# Fitting a helical minibinder to a RatA family toxin

A phenylalanine in a loop, with glycine and proline just after it, marked the binding site on this type II toxin-antitoxin system RatA family toxin from Nevskiaceae. A 94-residue minibinder met the site mainly through its second helix.

Target sequence: MARVERSALLAFEPAQLLALVEDVERYPEFLPGCTSAAIEQRQGALVHARLGFRISGLSDSFATENLSRVEDDGAHALQMRLLRGPFRQLSGEWRFLPLGEGASKASLRVELDFGPRALESLFGGQMERAVAGVIAAFKARAEAIYGRR

Starting binder: SELQKAIDKAPAEFNKVLKSIGNAEEALILIMMLLSRIGMIAAEEGEDEEEVEEELRKLAIKFLEKMIEEFKKRGKNEEAEKLEKKLKKLKEAQ

Predicted starting complex, target first:
């Protein structure tokens, strides 16, 4: 089991950032490696999403169950857990904590288990770089959609 | 079986993308993805986990060795060294 958490300070409201993360069908427009995205089911705040990816000519996909929430302190969050894919376990959570003045602390936590024990020794800094890259991609998207502040 | 078909096809799948892999990080991700697919097929078929783990380990070693050789041919010695480090850990994990 690999666990990574990264954070960034972003000049956007928590609701703005949650809206971008919830807009899964737009991920192929800006998320590196993402080639397709679809909503499979929606039932209130609970969404089943499927994402297709390509890395170096190899394509694969996975599906997650996403749950959005807004907490009493103004924190906005989206939890994700694996429904199916080329992993034994995948879970994650976006959190957007209000900092005032239109700013947020954006955090992404990801936990991943590829399954086979033989693969654990191959795992290293790749996930940390991937998580940081995802945060950077969403930051750039927010700037494109909402404007720089 | 579907498991044996997947094991047999994995070297060809890796070879198709070998030259397009630009760095050690991409190589490791791709190797992990290919082998995770096989692991999931084996789990769905209820195969003996220990035998499947050994086959996956052998494939991982084979793919790492091929990628290391490819990076050395390209003069990407730093990338090759990153993979050699992983290969050593993989061989020691037993």

All structures and outcomes here were computed, not measured. Each candidate was compared with its parent, the best design up to that point, and every change was made in the binder.

## The edges of the interface

Binder I29, in helix 2, rested against target I55 and Q126. When I29Y was introduced, predicted binding was essentially unchanged, and the parent stayed. The tyrosine kept both neighbours and hydrogen-bonded to the Q126 backbone, but binder E25 lost contact with Q126, possibly offsetting that bond.

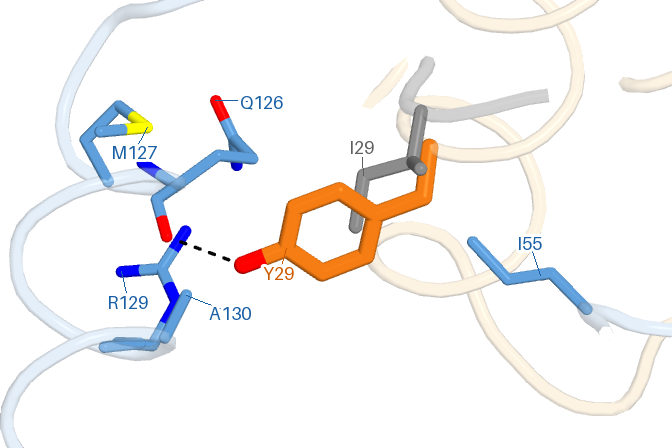
I29Y is shown near target I55 and Q126, with the old side chain gray, the new one orange and target residues blue. Only one of the repeated predictions is pictured each time, with dashes for its possible hydrogen bonds; the description keeps to bonds found in a majority of the models.

V17T/E25K replaced a valine touching target G57 and a glutamate that met Q126 and formed a salt bridge with R129. This candidate was predicted to bind less tightly than the parent. Binder T17 only grazed target S56, and the lysine put a positive charge near target R129. Repulsion was a plausible cause, though neither change was tested alone.

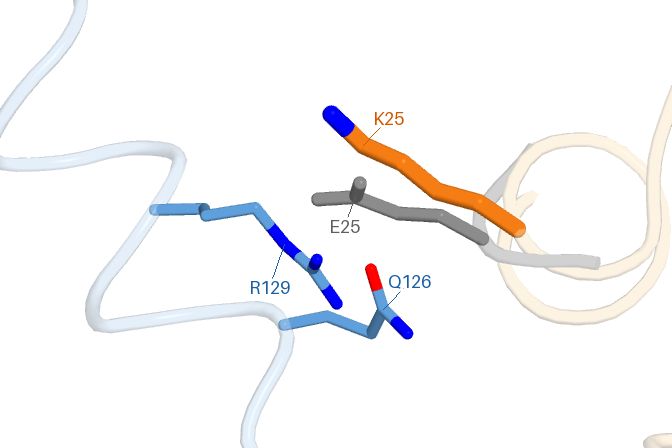
E25K is shown beside target Q126 and R129.

R57D reversed the charge of a helix 3 residue that only brushed target A118. Afterward, the modelled binder held the target more loosely. The aspartate remained just as peripheral, and binder R37 lost its packing against target L58. The local contacts did not explain the loss.

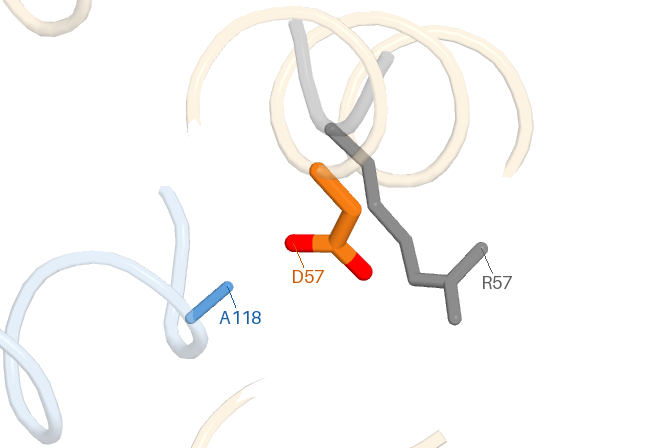
R57D is shown beside target A118.

## The middle of helix 2

G39Y added a ring where glycine had scarcely reached target P116. The candidate gained predicted affinity and became the parent. The tyrosine lay against target G115 and P116 and hydrogen-bonded to R88, suggesting that it filled unused space while its hydroxyl found a polar partner.

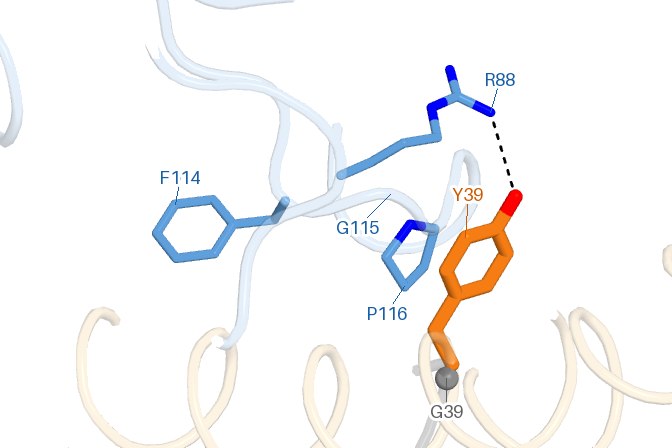
G39Y is shown with target R88, G115 and P116.

Binder M33 sat among target F53, I55 and L58. With M33I, the computed verdict was an improvement, and the change was carried forward. Isoleucine kept target F53 and L58 but exchanged I55 for P86. Its branched, less flexible side chain may have fitted this hydrophobic patch at a smaller cost in mobility.

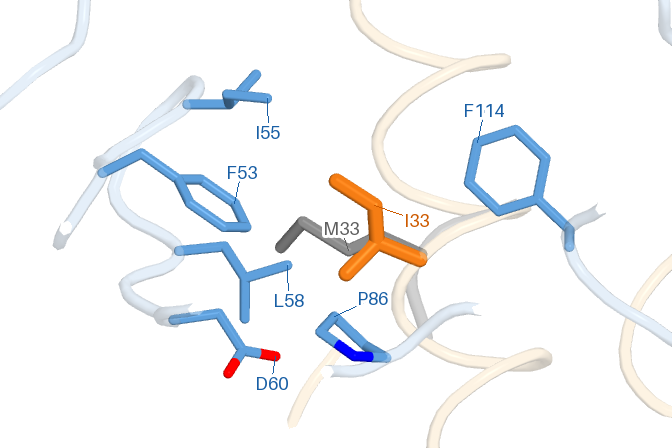
M33I is shown among target F53, I55, L58 and P86.

## Along the target's helices

I29Y/L90Q altered an isoleucine then touching target Q126 and a helix 4 leucine touching target A118. The candidate was predicted to bind far less tightly. The tyrosine reached target I55 and bonded to the Q126 backbone, while the glutamine bonded to target S121 and the A118 backbone. Elsewhere, the salt bridge from binder E49 to target R117 disappeared. The earlier tolerance of I29Y cast suspicion on L90Q, but the different parent left this uncertain.

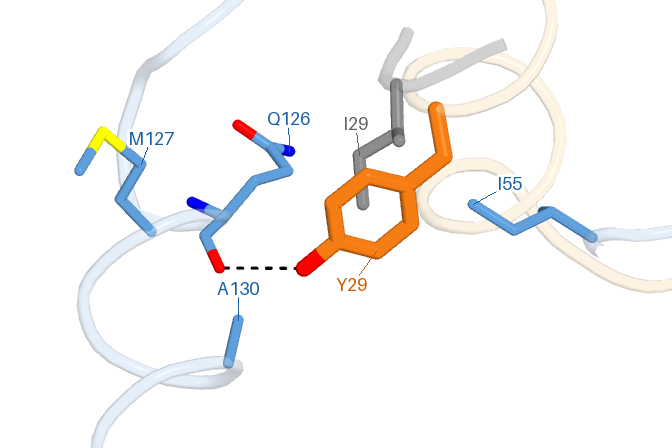
I29Y is shown with target I55, Q126, M127 and A130.

M32L changed a methionine nestled against target F114, L119, L122 and F123. The modelled binder held on about as tightly as before, so methionine stayed. Leucine reached the same partners, suggesting that either hydrophobic side chain could serve.

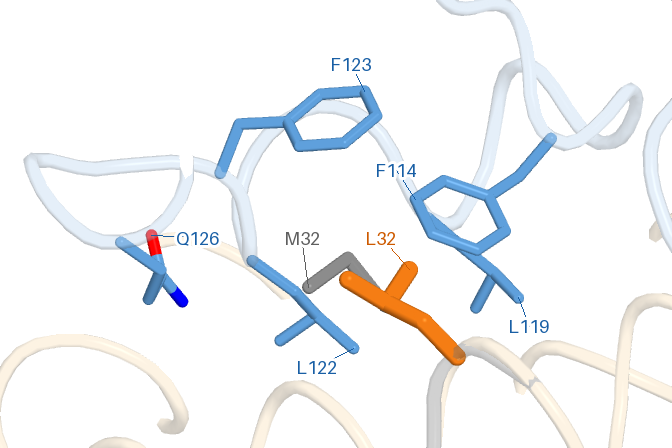
M32L is shown among target F114, L119, L122 and F123.

## The central loops and their flanks

M32T/S36M changed that same methionine together with a helix 2 serine, which touched target F114 and hydrogen-bonded to the backbones of P86 and F114. Predicted affinity fell sharply. The shorter threonine no longer reached target L119 or L122, while the new methionine touched both loops without the serine's bonds. Either loss could have contributed.

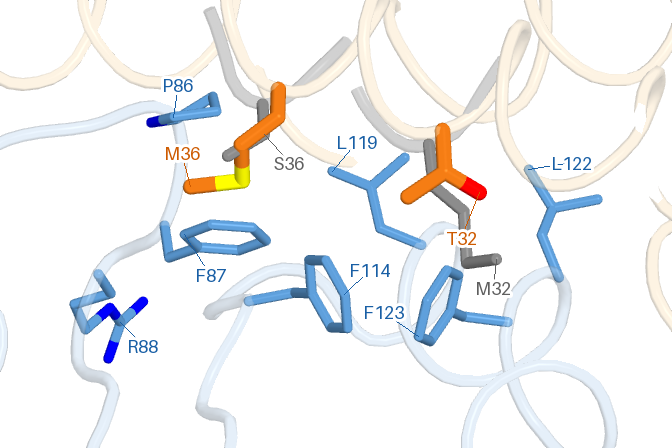
M32T/S36M is shown with target P86, F87, F114, L119 and F123.

S36F put an aromatic ring in place of the loop-bridging serine. The computed verdict was severe impairment. Phenylalanine contacted target P86, F87, R88 and L119, but its ring could not supply the hydrogen bonds. The added packing apparently failed to compensate.

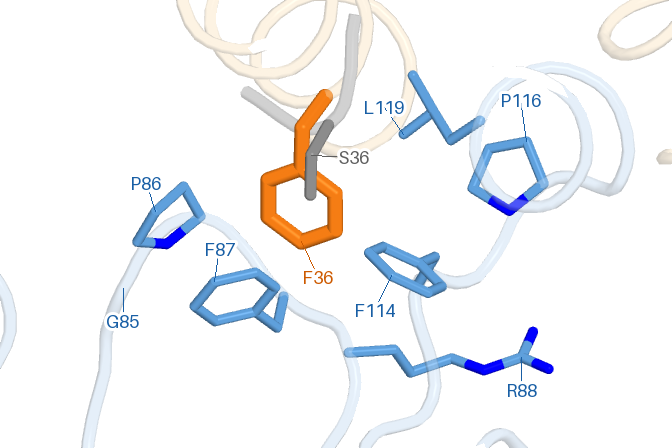
S36F is shown near target P86, F87, R88 and F114.

S20E/S36D made two serines acidic: one in helix 1 against target S56, the other bonded to target P86 and F114. This candidate was predicted to bind much less tightly. The glutamate bonded to the target's G57 backbone, and the aspartate traded the original bonds for one to the target's F87 backbone. Burying a charge may have been costly, although the two effects could not be separated.

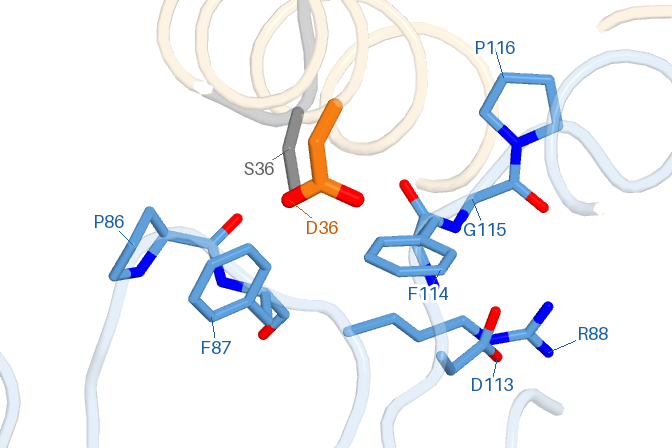
S36D is shown near target P86, F87 and F114.

E53F/R57M changed helix 3, where the glutamate touched target P116 and R117 and bonded to the R117 and A118 backbones, and the arginine grazed A118. The modelled binder then held on more loosely. Phenylalanine merely leaned on target A118, and methionine made only glancing contacts. The glutamate had probably capped exposed amides at the start of the target's helix, though its role was not isolated.

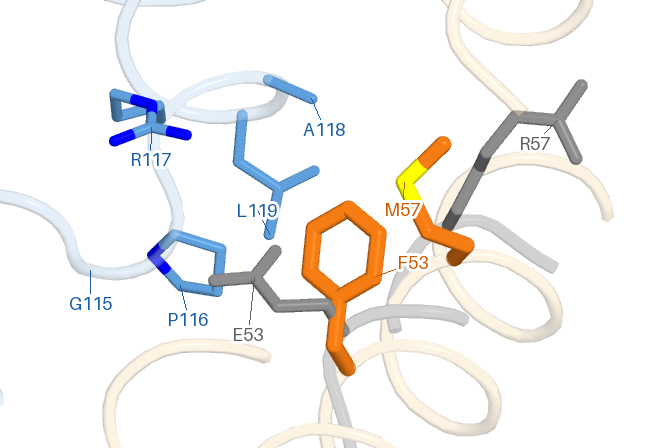
E53F/R57M is shown beside target P116, R117, A118 and L119.

S36M, now on its own, removed the hydroxyl linking target P86 and F114. The candidate suffered a large loss of predicted affinity. Methionine touched target F87 and F114 but made neither hydrogen bond. Every replacement tried here was larger than serine and broke its bridge, suggesting that both size and bonding mattered.

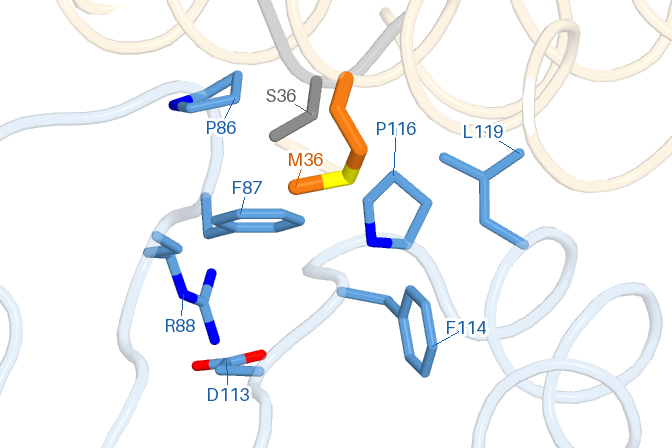
S36M is shown near target P86, F87 and F114.

One helical turn farther along, binder M40 covered target P86, F87 and R88. When M40H was introduced, predicted binding was greatly impaired. Histidine formed no lasting contact with the target, perhaps because its rigid, polar ring suited the proline and phenylalanine surface poorly.

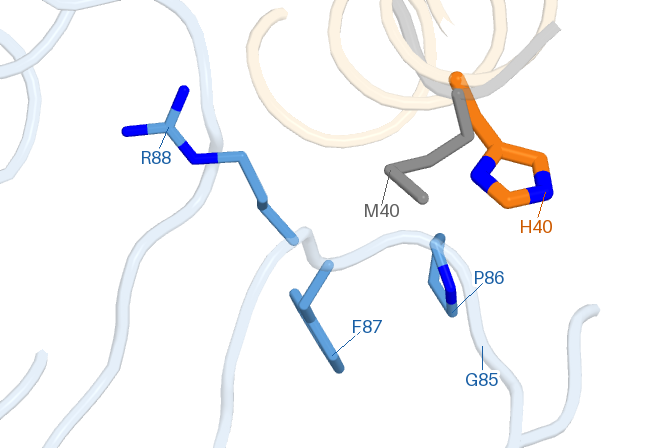
M40H is shown beside target P86, F87 and R88.

M40L placed leucine at the same position against that target loop. This candidate was predicted to bind more tightly and became the parent. Leucine retained target P86 and F87, while binder Y39 now lay against target R88. A compact hydrophobic group may have preserved the useful packing while letting its neighbour settle.

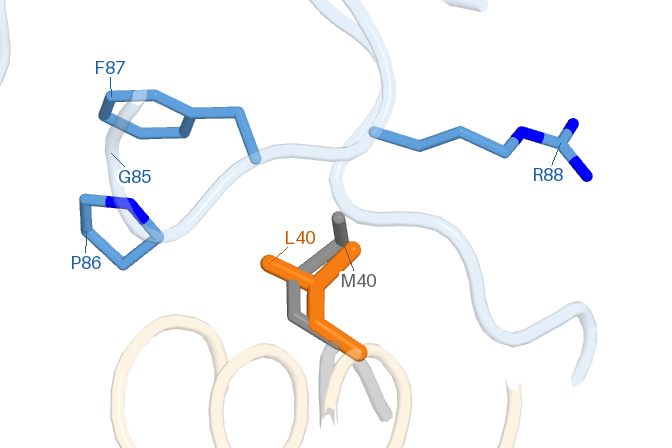
M40L is shown beside target P86, F87 and R88.

## Helix 1 and the start of helix 2

S20Q lengthened the serine resting on target S56. The modelled grip stayed about the same, and the change was not kept. Glutamine also touched S56 and found no new partner, so its extra length apparently added little.

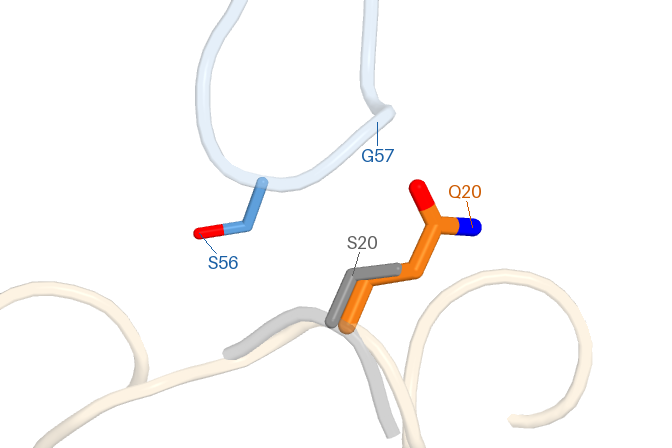
S20Q is shown beside target S56 and G57.

E25D/I29F shortened the glutamate paired with target R129 and enlarged the isoleucine; both had touched target Q126. The candidate gained predicted affinity, and both changes were kept. Aspartate preserved the salt bridge, while phenylalanine extended across target Q126, M127 and A130. Broader hydrophobic contact was a plausible reason, but neither change could be credited alone, and tyrosine at position 29 had brought no gain.

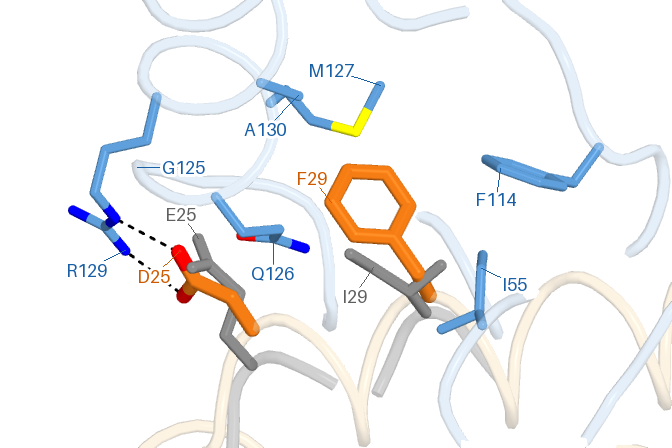
E25D/I29F is shown with target Q126, M127, R129 and A130.

## The whole interface

The best design combined E25D/I29F/M33I/G39Y/M40L. It was predicted to bind far better than the starting binder, and its interface was modelled with confidence.

Final binder: SELQKAIDKAPAEFNKVLKSIGNADEALFLIMILLSRIYLIAAEEGEDEEEVEEELRKLAIKFLEKMIEEFKKRGKNEEAEKLEKKLKKLKEAQ

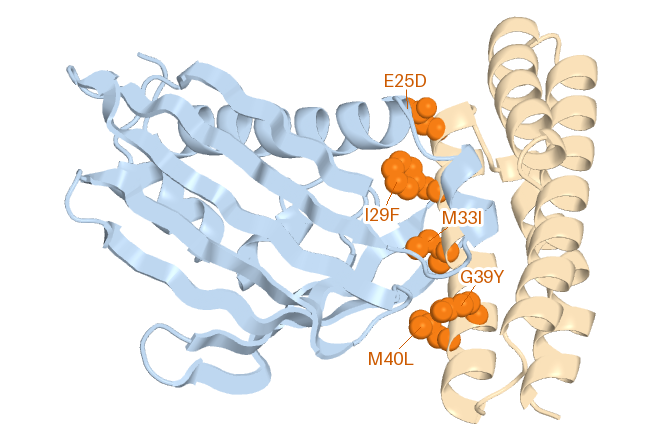
The final complex is shown with the target pale blue, the binder pale orange and the changed side chains as orange spheres.

The predictions favored a mostly hydrophobic face on binder helix 2, built around a small serine at 36 that bridged the target's P86 and F114 backbones. Around it, they favored methionine or leucine at 32, isoleucine at 33, tyrosine at 39 and leucine at 40. Aspartate at 25, facing target R129, did well together with phenylalanine at 29, while binder E53 and R57 were best left in place.

They disfavored larger residues at binder position 36, histidine at 40 and aspartate at 57. Less certainly, because these came in pairs, they also disfavored lysine at 25, threonine at 32, phenylalanine at 53 and glutamine at 90. Overall, the predictions favored refining hydrophobic fit while preserving the hydrogen bonds to the target's backbone.